# Nanobody substitutions against a rhodanese-related sulfurtransferase

This site on the rhodanese-related sulfurtransferase from *Mucilaginibacter* posed a problem of mixed chemistry. Its helices displayed methionines and leucines beside arginine, glutamate and glutamines, so a binder had to cover a greasy patch while accommodating charged and polar neighbours.

Target sequence: MSLLTELLLSPGTVVVDVRSPEEFNSGHAEASINIPLNELNTRLEELKQMKNIILCCASGMRSQMASQLLKQYGIDCCDGGSWVTIKNYSMN

Starting nanobody (VHH): QLQLVESGGGLVQAGGSMRLSCAASGSVSGYFMGWHRQAPGKQRELVAAIDAGLTLYDDSVKGRFTISRDNTKNTVYLQMNSLKVEDTAVYYCARDDESPRGLNYWGQGTQVTVSS

Predicted starting complex, target first:
């Protein structure tokens, strides 16, 4: 079982999809929430309340940027890459 | 297939300045564009990124580096000021594809060497 799969099974883990609302509404991982990349810095207090944050996007680049941004604000998080990969782990 | 070509690298003295260019064979407008770097023996790291007007910089370069883009020329720039020896690396330009398959595009890189 990969490290990412172990985190997805942990209680209290939140999957944050940083894609646009339009992309999210077209398909997303089950139980994920949408906080677009350009809104992360305005929703830091909400993010700080989360125990385990897994960030995802389409290709992994936006989630990498999101991960670095949150870490710069002292928020622990994991770059989960593509939402499709996250969705596939959740289905199994 | 999108092509990204970095240029502008070379040798520079510490404290100096350099501007890198990333010429794209297609649009850079509306896409996540990033500059990454990889120093010898280290992992590739995100240095600067731009998406929908939001910019992000690694703490080690904040205040010294500026990312920008010219959508009419399909070009992304990295202005690097007050260069330090630790900025020595191969610098790569990248674009997020934003497709359902999540393909990323990378350039071949340009070497930046900062001498003391």
């Amino acid at each position: 079982m990969s490290l990412l799969t172990e985190l997805l099974l942990s209680p209290g883990t939140v999957v944050v999809d940083v894609r646009s609302p339009e992309e999210f509404n077209s398909g997303h991982a089950e139980a994920s929430i949408n906080i677009p990349l350009n809104e992360l810095n305005t929703r830091l207090e909400e993010l700080k309340q989360m125990k385990n944050i897994i960030l995802c996007c389409a290709s992994g680049m936006r989630s990498q940027m999101a991960s670095q941004l949150l870490k710069q604000y002292g928020i622990d998080c994991c770059d989960g890459g593509s939402w499709v990969t996250i969705k596939n782990y959740s289905m199994n | 297939q999108l092509q990204l070509v970095e240029s502008g690298g070379g040798l520079v003295q510490a404290g100096g300045s350099m501007r890198l260019s990333c010429a794209a064979s297609g649009s850079v407008s509306g896409y996540f564009m990033g500059w990454h770097r990889q120093a010898p023996g280290k992992q590739r790291e995100l240095v600067a990124a731009i998406d929908a007007g939001l910019t992000l910089y690694d703490d080690s370069v904040k205040g010294r580096f500026t990312i920008s883009r010219d959508n009419t020329k399909n070009t992304v720039y990295l202005q690097m000021n007050s260069l330090k020896v630790e900025d020595t690396a191969v610098y790569y330009c990248a674009r997020d594809d934003e497709s359902p398959r999540g393909l990323n595009y990378w350039g071949q890189g340009t070497q930046v060497t900062v001498s003391s």

All structures and binding effects were computed, and experiments might show something different. Numbering runs sequentially along each chain and follows no antibody scheme.

## Round 1: Leu103

The nanobody received phenylalanine in place of Leu103, a CDR3 residue that grazed target Ser59. The predicted verdict was an impaired binder, so leucine stayed. No reliable pose emerged, and so faint an original contact did not explain the loss.

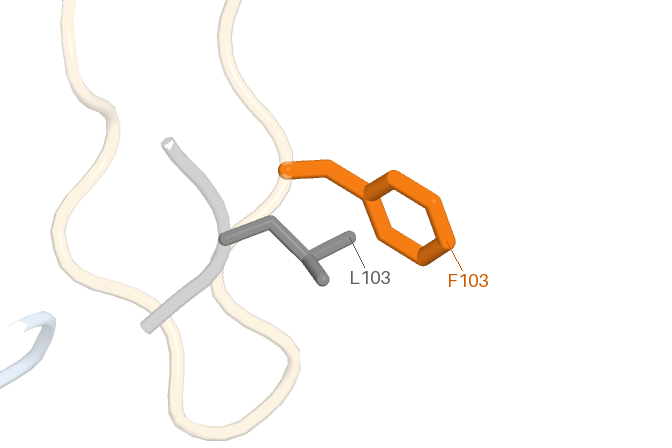
Phenylalanine (orange) in place of Leu103 (gray), with no target residues (blue in other close-ups) near enough to draw. Dashes in these pictures mark polar contacts in a single prediction; the text follows the consensus of the predictions, so the two can differ.

## Round 2: Ser99

Tryptophan was tried in place of Ser99 in CDR3, which lightly touched target Ala58. Affinity was expected to decrease, and the substitution was dropped. The variant's placement was uncertain, but the large indole may have been hard to accommodate.

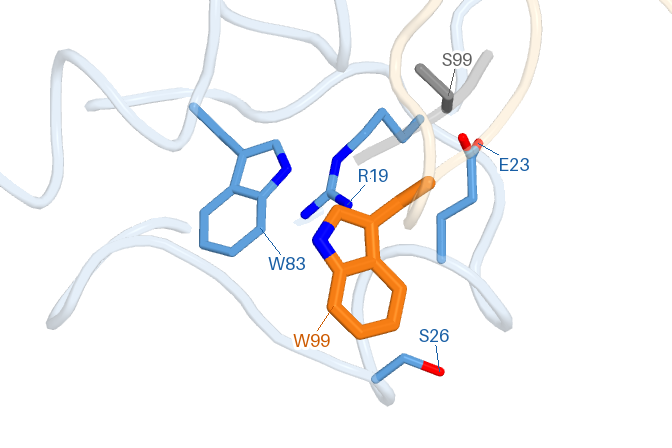
Tryptophan in place of Ser99, with target Arg19, Glu23, Ser26 and Trp83.

## Round 3: Thr55, Asp58 and Gly102

This round combined glutamate in place of Thr55, glycine in place of Asp58 and aspartate in place of Gly102. In CDR2, Thr55 had brushed target Met65, and Asp58 target Gln68 and Gln72; in CDR3, Gly102 had skimmed target Ala58 and Ser59. The computed effect on binding was roughly neutral, and none was kept. The new contacts were unresolved, though the old ones perhaps offered little to lose.

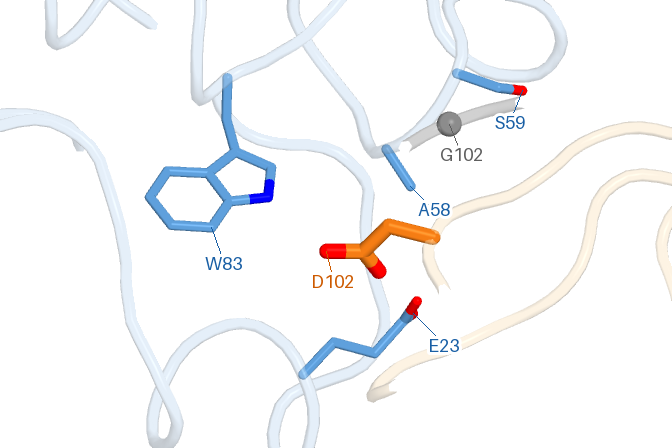
Aspartate in place of Gly102, with target Glu23, Ala58, Ser59 and Trp83.

## Round 4: Leu56

Arginine went in place of Leu56, which rested on target Met65 and Leu69 from CDR2. The modelled verdict was a poorer binder, leaving the start as the best design so far. No dependable pose resulted, but a charged side chain plausibly suited this hydrophobic patch less well.

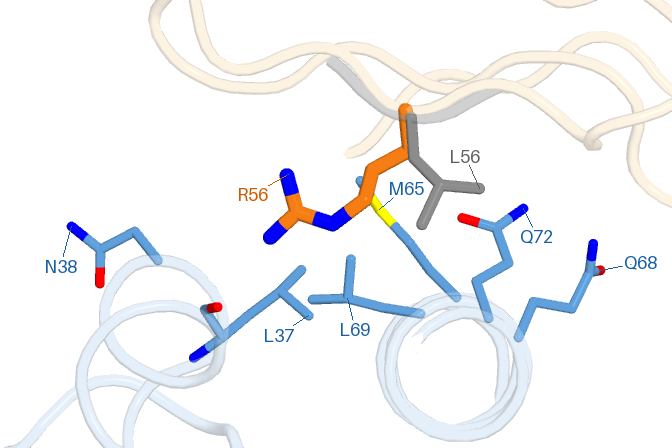
Arginine in place of Leu56, overlaid on the earlier pose, with target Leu37, Asn38, Met65, Gln68, Leu69 and Gln72.

## Round 5: Asp96

CDR3 received tyrosine in place of Asp96, which hydrogen-bonded to target Ser59, lay against target Met61 and formed a salt bridge with target Arg62. Predicted affinity increased greatly, making this the best design so far.

Tyr96 kept only the Met61 contact, and the pose shifted. Binder Leu46 moved from target Met65 to Met61, while binder Asp51 reached target Met65 and binder Ala52 reached target Leu37. Binder Ala49 and Leu56 lost their packing against target Met65 and Leu69, respectively. Aromatic rings pair well with methionine, but the gain may have reflected the whole rearrangement.

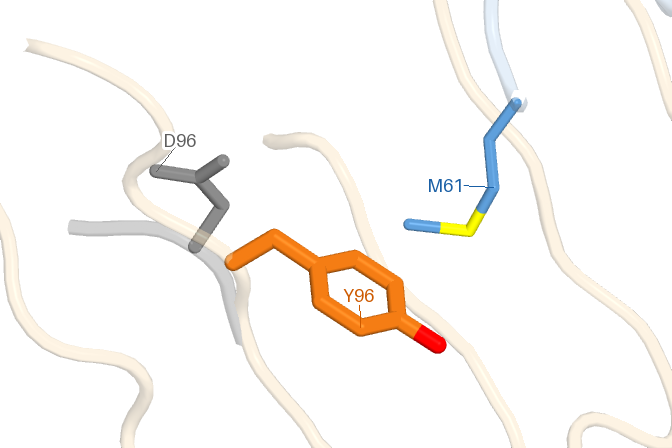
Tyrosine in place of Asp96 beside target Met61, with the old binder overlaid on the new pose.

## Round 6: Ser29, Ala52 and Thr55

The variant carried phenylalanine in place of Ser29, glycine in place of Ala52 and isoleucine in place of Thr55. Ser29 in CDR1 had no consistent partner. In CDR2, Ala52 lay against target Leu37 and Asn38, and Thr55 made a backbone hydrogen bond to target Gln68. The predicted effect was strongly unfavorable for binding, and all were discarded. Losing the alanine methyl might have mattered, but the pose was uncertain and no substitution was isolated.

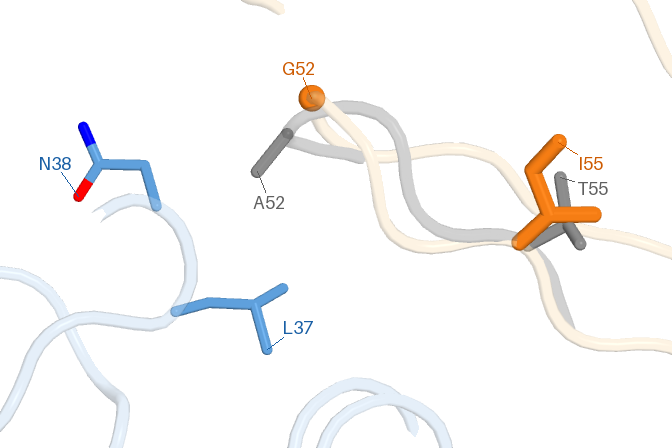
Glycine in place of Ala52 and isoleucine in place of Thr55, overlaid on the earlier pose, with target Leu37 and Asn38.

## Round 7: Leu54

Valine was tried in place of Leu54, a CDR2 residue spanning target Leu37, Met65 and Leu69. The computed verdict was a weaker binder, so leucine remained. Val54 reached only Met65, suggesting that it was too short to cover the patch.

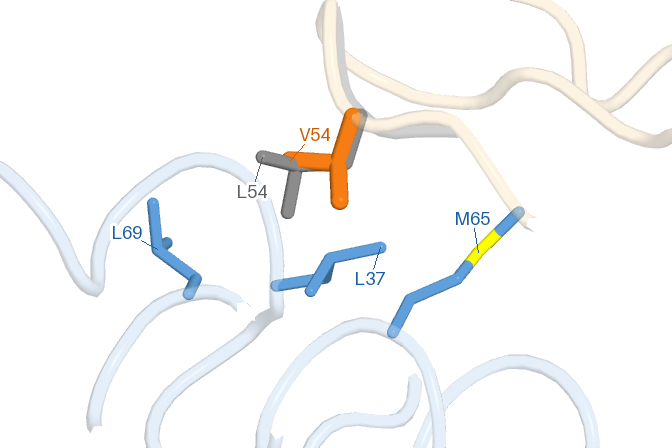
Valine in place of Leu54, with target Leu37, Met65 and Leu69.

## Round 8: Phe32

CDR1 received tyrosine in place of Phe32, whose ring sat against target Met61, Arg62 and Met65. Affinity was predicted to fall sharply, and phenylalanine was retained. The variant could not be placed reliably; perhaps the added hydroxyl fitted poorly in this design's arrangement.

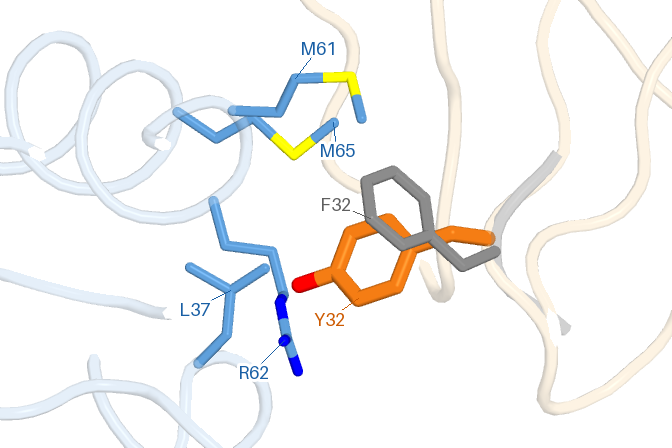
Tyrosine in place of Phe32, overlaid on the earlier pose, with target Leu37, Met61, Arg62 and Met65.

## Round 9: Ala49, Ala52 and Ser99

This round put leucine in place of Ala49 and tryptophan in place of Ala52 in CDR2, with lysine in place of Ser99 in CDR3. Ala49 had grazed target Met61 and Met65, Ala52 had rested on target Leu37 and Asn38, and Ser99 had just reached target Glu23. The modelled effect on binding was very unfavorable, and none was carried forward. Crowding at the alanine positions was one possible cause, though no trustworthy pose confirmed it.

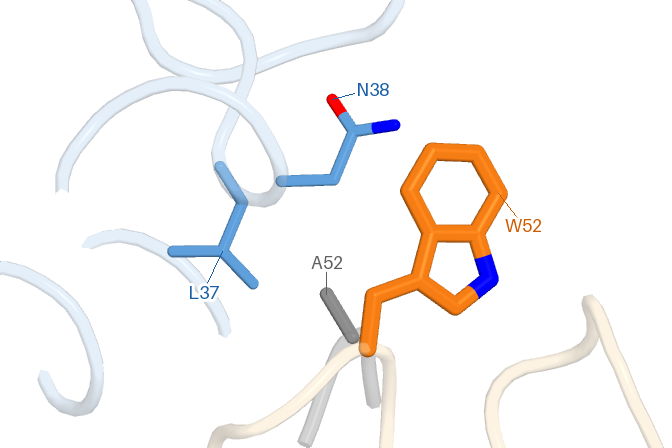
Tryptophan in place of Ala52, overlaid on the earlier pose, with target Leu37 and Asn38.

## Round 10: Asp51

Tyrosine went in place of Asp51, which contacted target Leu37 and Met65 from CDR2. The predicted verdict was a badly impaired binder, so aspartate stayed. The geometry was uncertain, but this particular design may have lacked room for the ring.

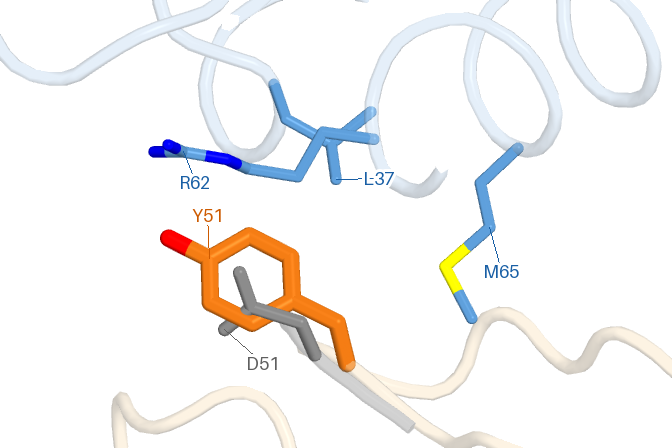
Tyrosine in place of Asp51, with target Leu37, Arg62 and Met65.

## Round 11: Glu98

CDR3 received histidine in place of Glu98, which touched target Ala58, hydrogen-bonded to target Ser59 and formed a salt bridge with target Arg62. Affinity was expected to drop steeply, and the substitution was set aside. No clear pose emerged, but histidine probably could not replace the charge pairing that glutamate supplied in this arrangement.

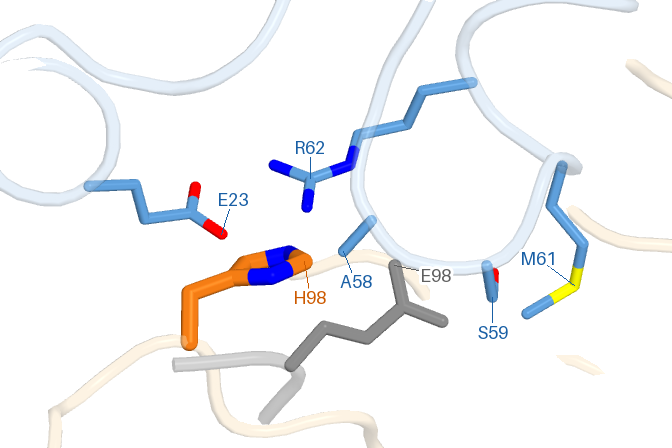
Histidine in place of Glu98, overlaid on the earlier pose, with target Glu23, Ala58, Ser59, Met61 and Arg62.

## Round 12: Phe32, Asp51 and Tyr96

Across the three CDRs, the variant combined tyrosine in place of Phe32, tyrosine in place of Asp51 and aspartate in place of Tyr96. Phe32 had covered target Met61, Arg62 and Met65, Asp51 target Leu37 and Met65, and Tyr96 target Met61. The computed effect was strongly favorable for binding, and this became the best design so far.

Tyr32 kept the same partners, Tyr51 added target Arg62, and Asp96 regained its bonds to target Ser59 and Arg62. The pose shifted, with binder Leu46 leaving target Met61 for Gln64 and Met65, and binder Ala49 returning to Met65. Binder Ala52 lost target Leu37, and binder Leu54 lost target Leu69.

Each tyrosine alone had ranked far worse alongside Tyr96. They therefore seemed to depend on each other, on the pose accompanying Asp96, or on both.

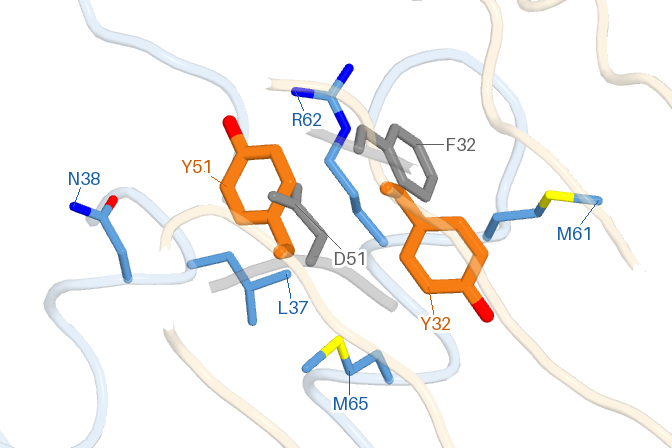
Tyrosines in place of Asp51 and Phe32, with target Leu37, Asn38, Met61, Arg62 and Met65.

## Round 13: Arg101

Asparagine was tried in place of Arg101, a CDR3 residue without a lasting target contact. The modelled verdict was a roughly equivalent binder, and arginine stayed. Asn101 also found no steady partner, which likely explained the indifference.

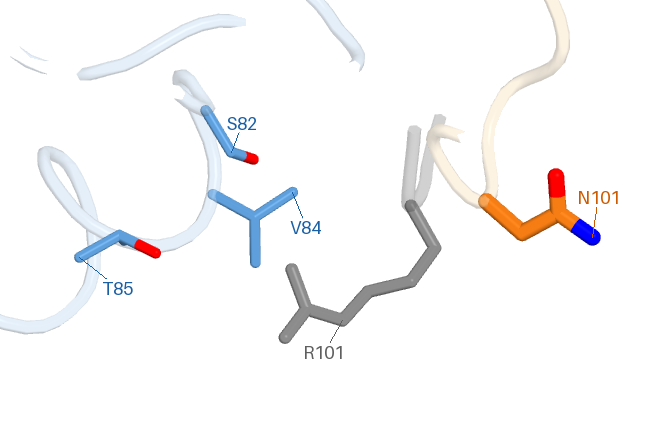
Asparagine in place of Arg101, with target Ser82, Val84 and Thr85.

## Round 14: Leu56, Glu98 and Asn104

This round put serine in place of Leu56, methionine in place of Glu98 and aspartate in place of Asn104. Leu56 in CDR2 had covered target Met65, Gln68 and Leu69. In CDR3, Glu98 had leaned on target Arg62 near target Glu23, and Asn104 on target Ser59 and Met61. Predicted affinity decreased greatly, and the combination was dropped.

Ser56 still touched target Met65 and Leu69 and hydrogen-bonded to Gln68. Met98 stayed on target Arg62, while Asp104 kept target Met61 and hydrogen-bonded to Ser59. However, binder Tyr51 lost target Arg62, and binder Tyr57 and Asp59 lost their hydrogen bonds to target Gln72. Those losses and serine's smaller surface may have outweighed the new bonds, though no single substitution could be blamed.

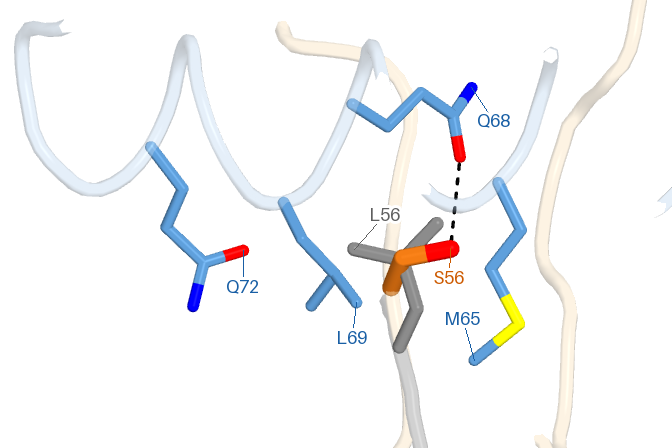
Serine in place of Leu56, with target Met65, Gln68, Leu69 and Gln72.

## Round 15: Glu98

CDR3 received lysine in place of Glu98, which lay against target Arg62 and near the negatively charged target Glu23. The predicted effect was favorable for binding, making this the best design so far.

Lys98 only brushed target Glu23, Ala58 and Arg62. Binder Tyr51 gained a hydrogen bond to target Arg62, and binder Asn104 exchanged packing against target Ser59 for a hydrogen bond to its backbone. Relief of charge repulsion was a likely reason, since Glu98 no longer had the salt bridge it held when histidine was tried.

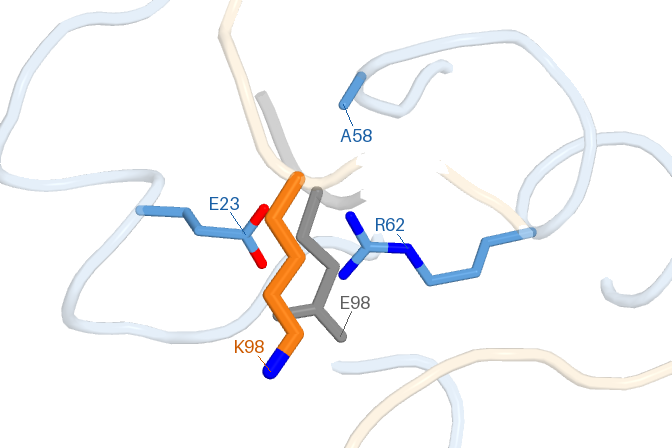
Lysine in place of Glu98, with target Glu23, Ala58 and Arg62.

## Round 16: Tyr32

Methionine went in place of Tyr32, the CDR1 residue covering target Met61, Arg62 and Met65. The computed verdict was a much weaker binder, so tyrosine remained. Although the new contacts were uncertain, a flexible chain probably could not replace the broad aromatic face.

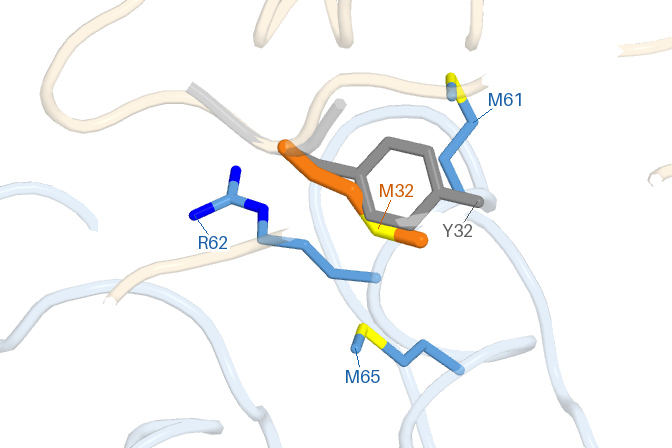
Methionine in place of Tyr32, with target Met61, Arg62 and Met65.

## Round 17: Ser99

Leucine was tried in place of Ser99, which skimmed target Ala58 from CDR3. Affinity was expected to stay about the same, and serine was kept. Leu99 made the same glancing contact, apparently burying little extra surface.

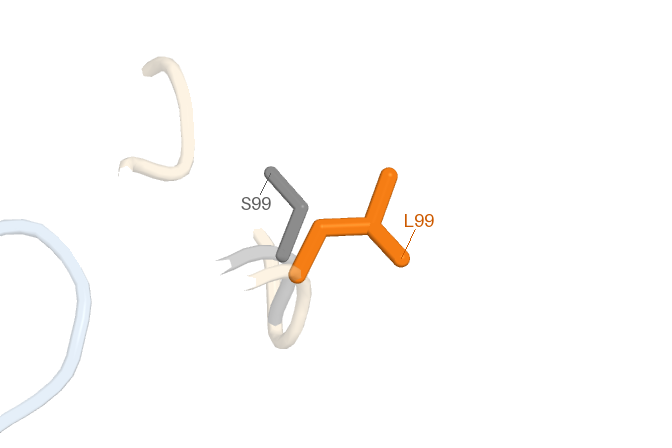
Leucine in place of Ser99, with no target residue near enough to draw.

## The overall best design

The best design came from round 15 and ranked far above the start in the predictions, with a confidently modelled interface. It carried tyrosine in place of Phe32, tyrosine in place of Asp51 and lysine in place of Glu98.

Final sequence: QLQLVESGGGLVQAGGSMRLSCAASGSVSGYYMGWHRQAPGKQRELVAAIYAGLTLYDDSVKGRFTISRDNTKNTVYLQMNSLKVEDTAVYYCARDDKSPRGLNYWGQGTQVTVSS

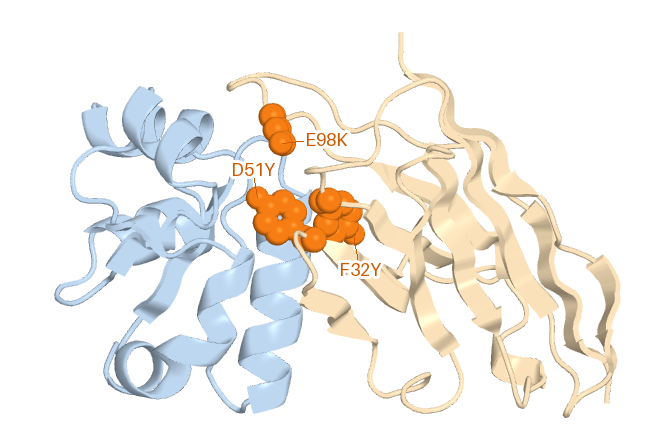
The final complex, with the target pale blue, the binder pale orange and side chains differing from the start as orange spheres.

## What the target wanted

The predictions favored aromatic and hydrophobic cover for target Leu37, Met61, Met65 and Leu69, supplied by binder tyrosines together at 32 and 51 and leucines at 54 and 56. Binder Leu46, Ala49, Ala94 and Trp106 completed the packing around the methionines.

At the polar rim, they favored binder Asp96 and Tyr51 bonding to target Arg62, binder Asn104 to target Ser59, binder Asp58 to target Gln68, and binder Lys62 and the Tyr57 backbone to target Gln72. In this pose, lysine suited binder position 98 better than an acid near target Glu23.

They disfavored shortening binder Leu54, arginine at 56, methionine at 32, tryptophan at 99 and phenylalanine at 103. Preferences at 32, 51, 96 and 98 appeared to depend on the surrounding design, so these positions were best judged together.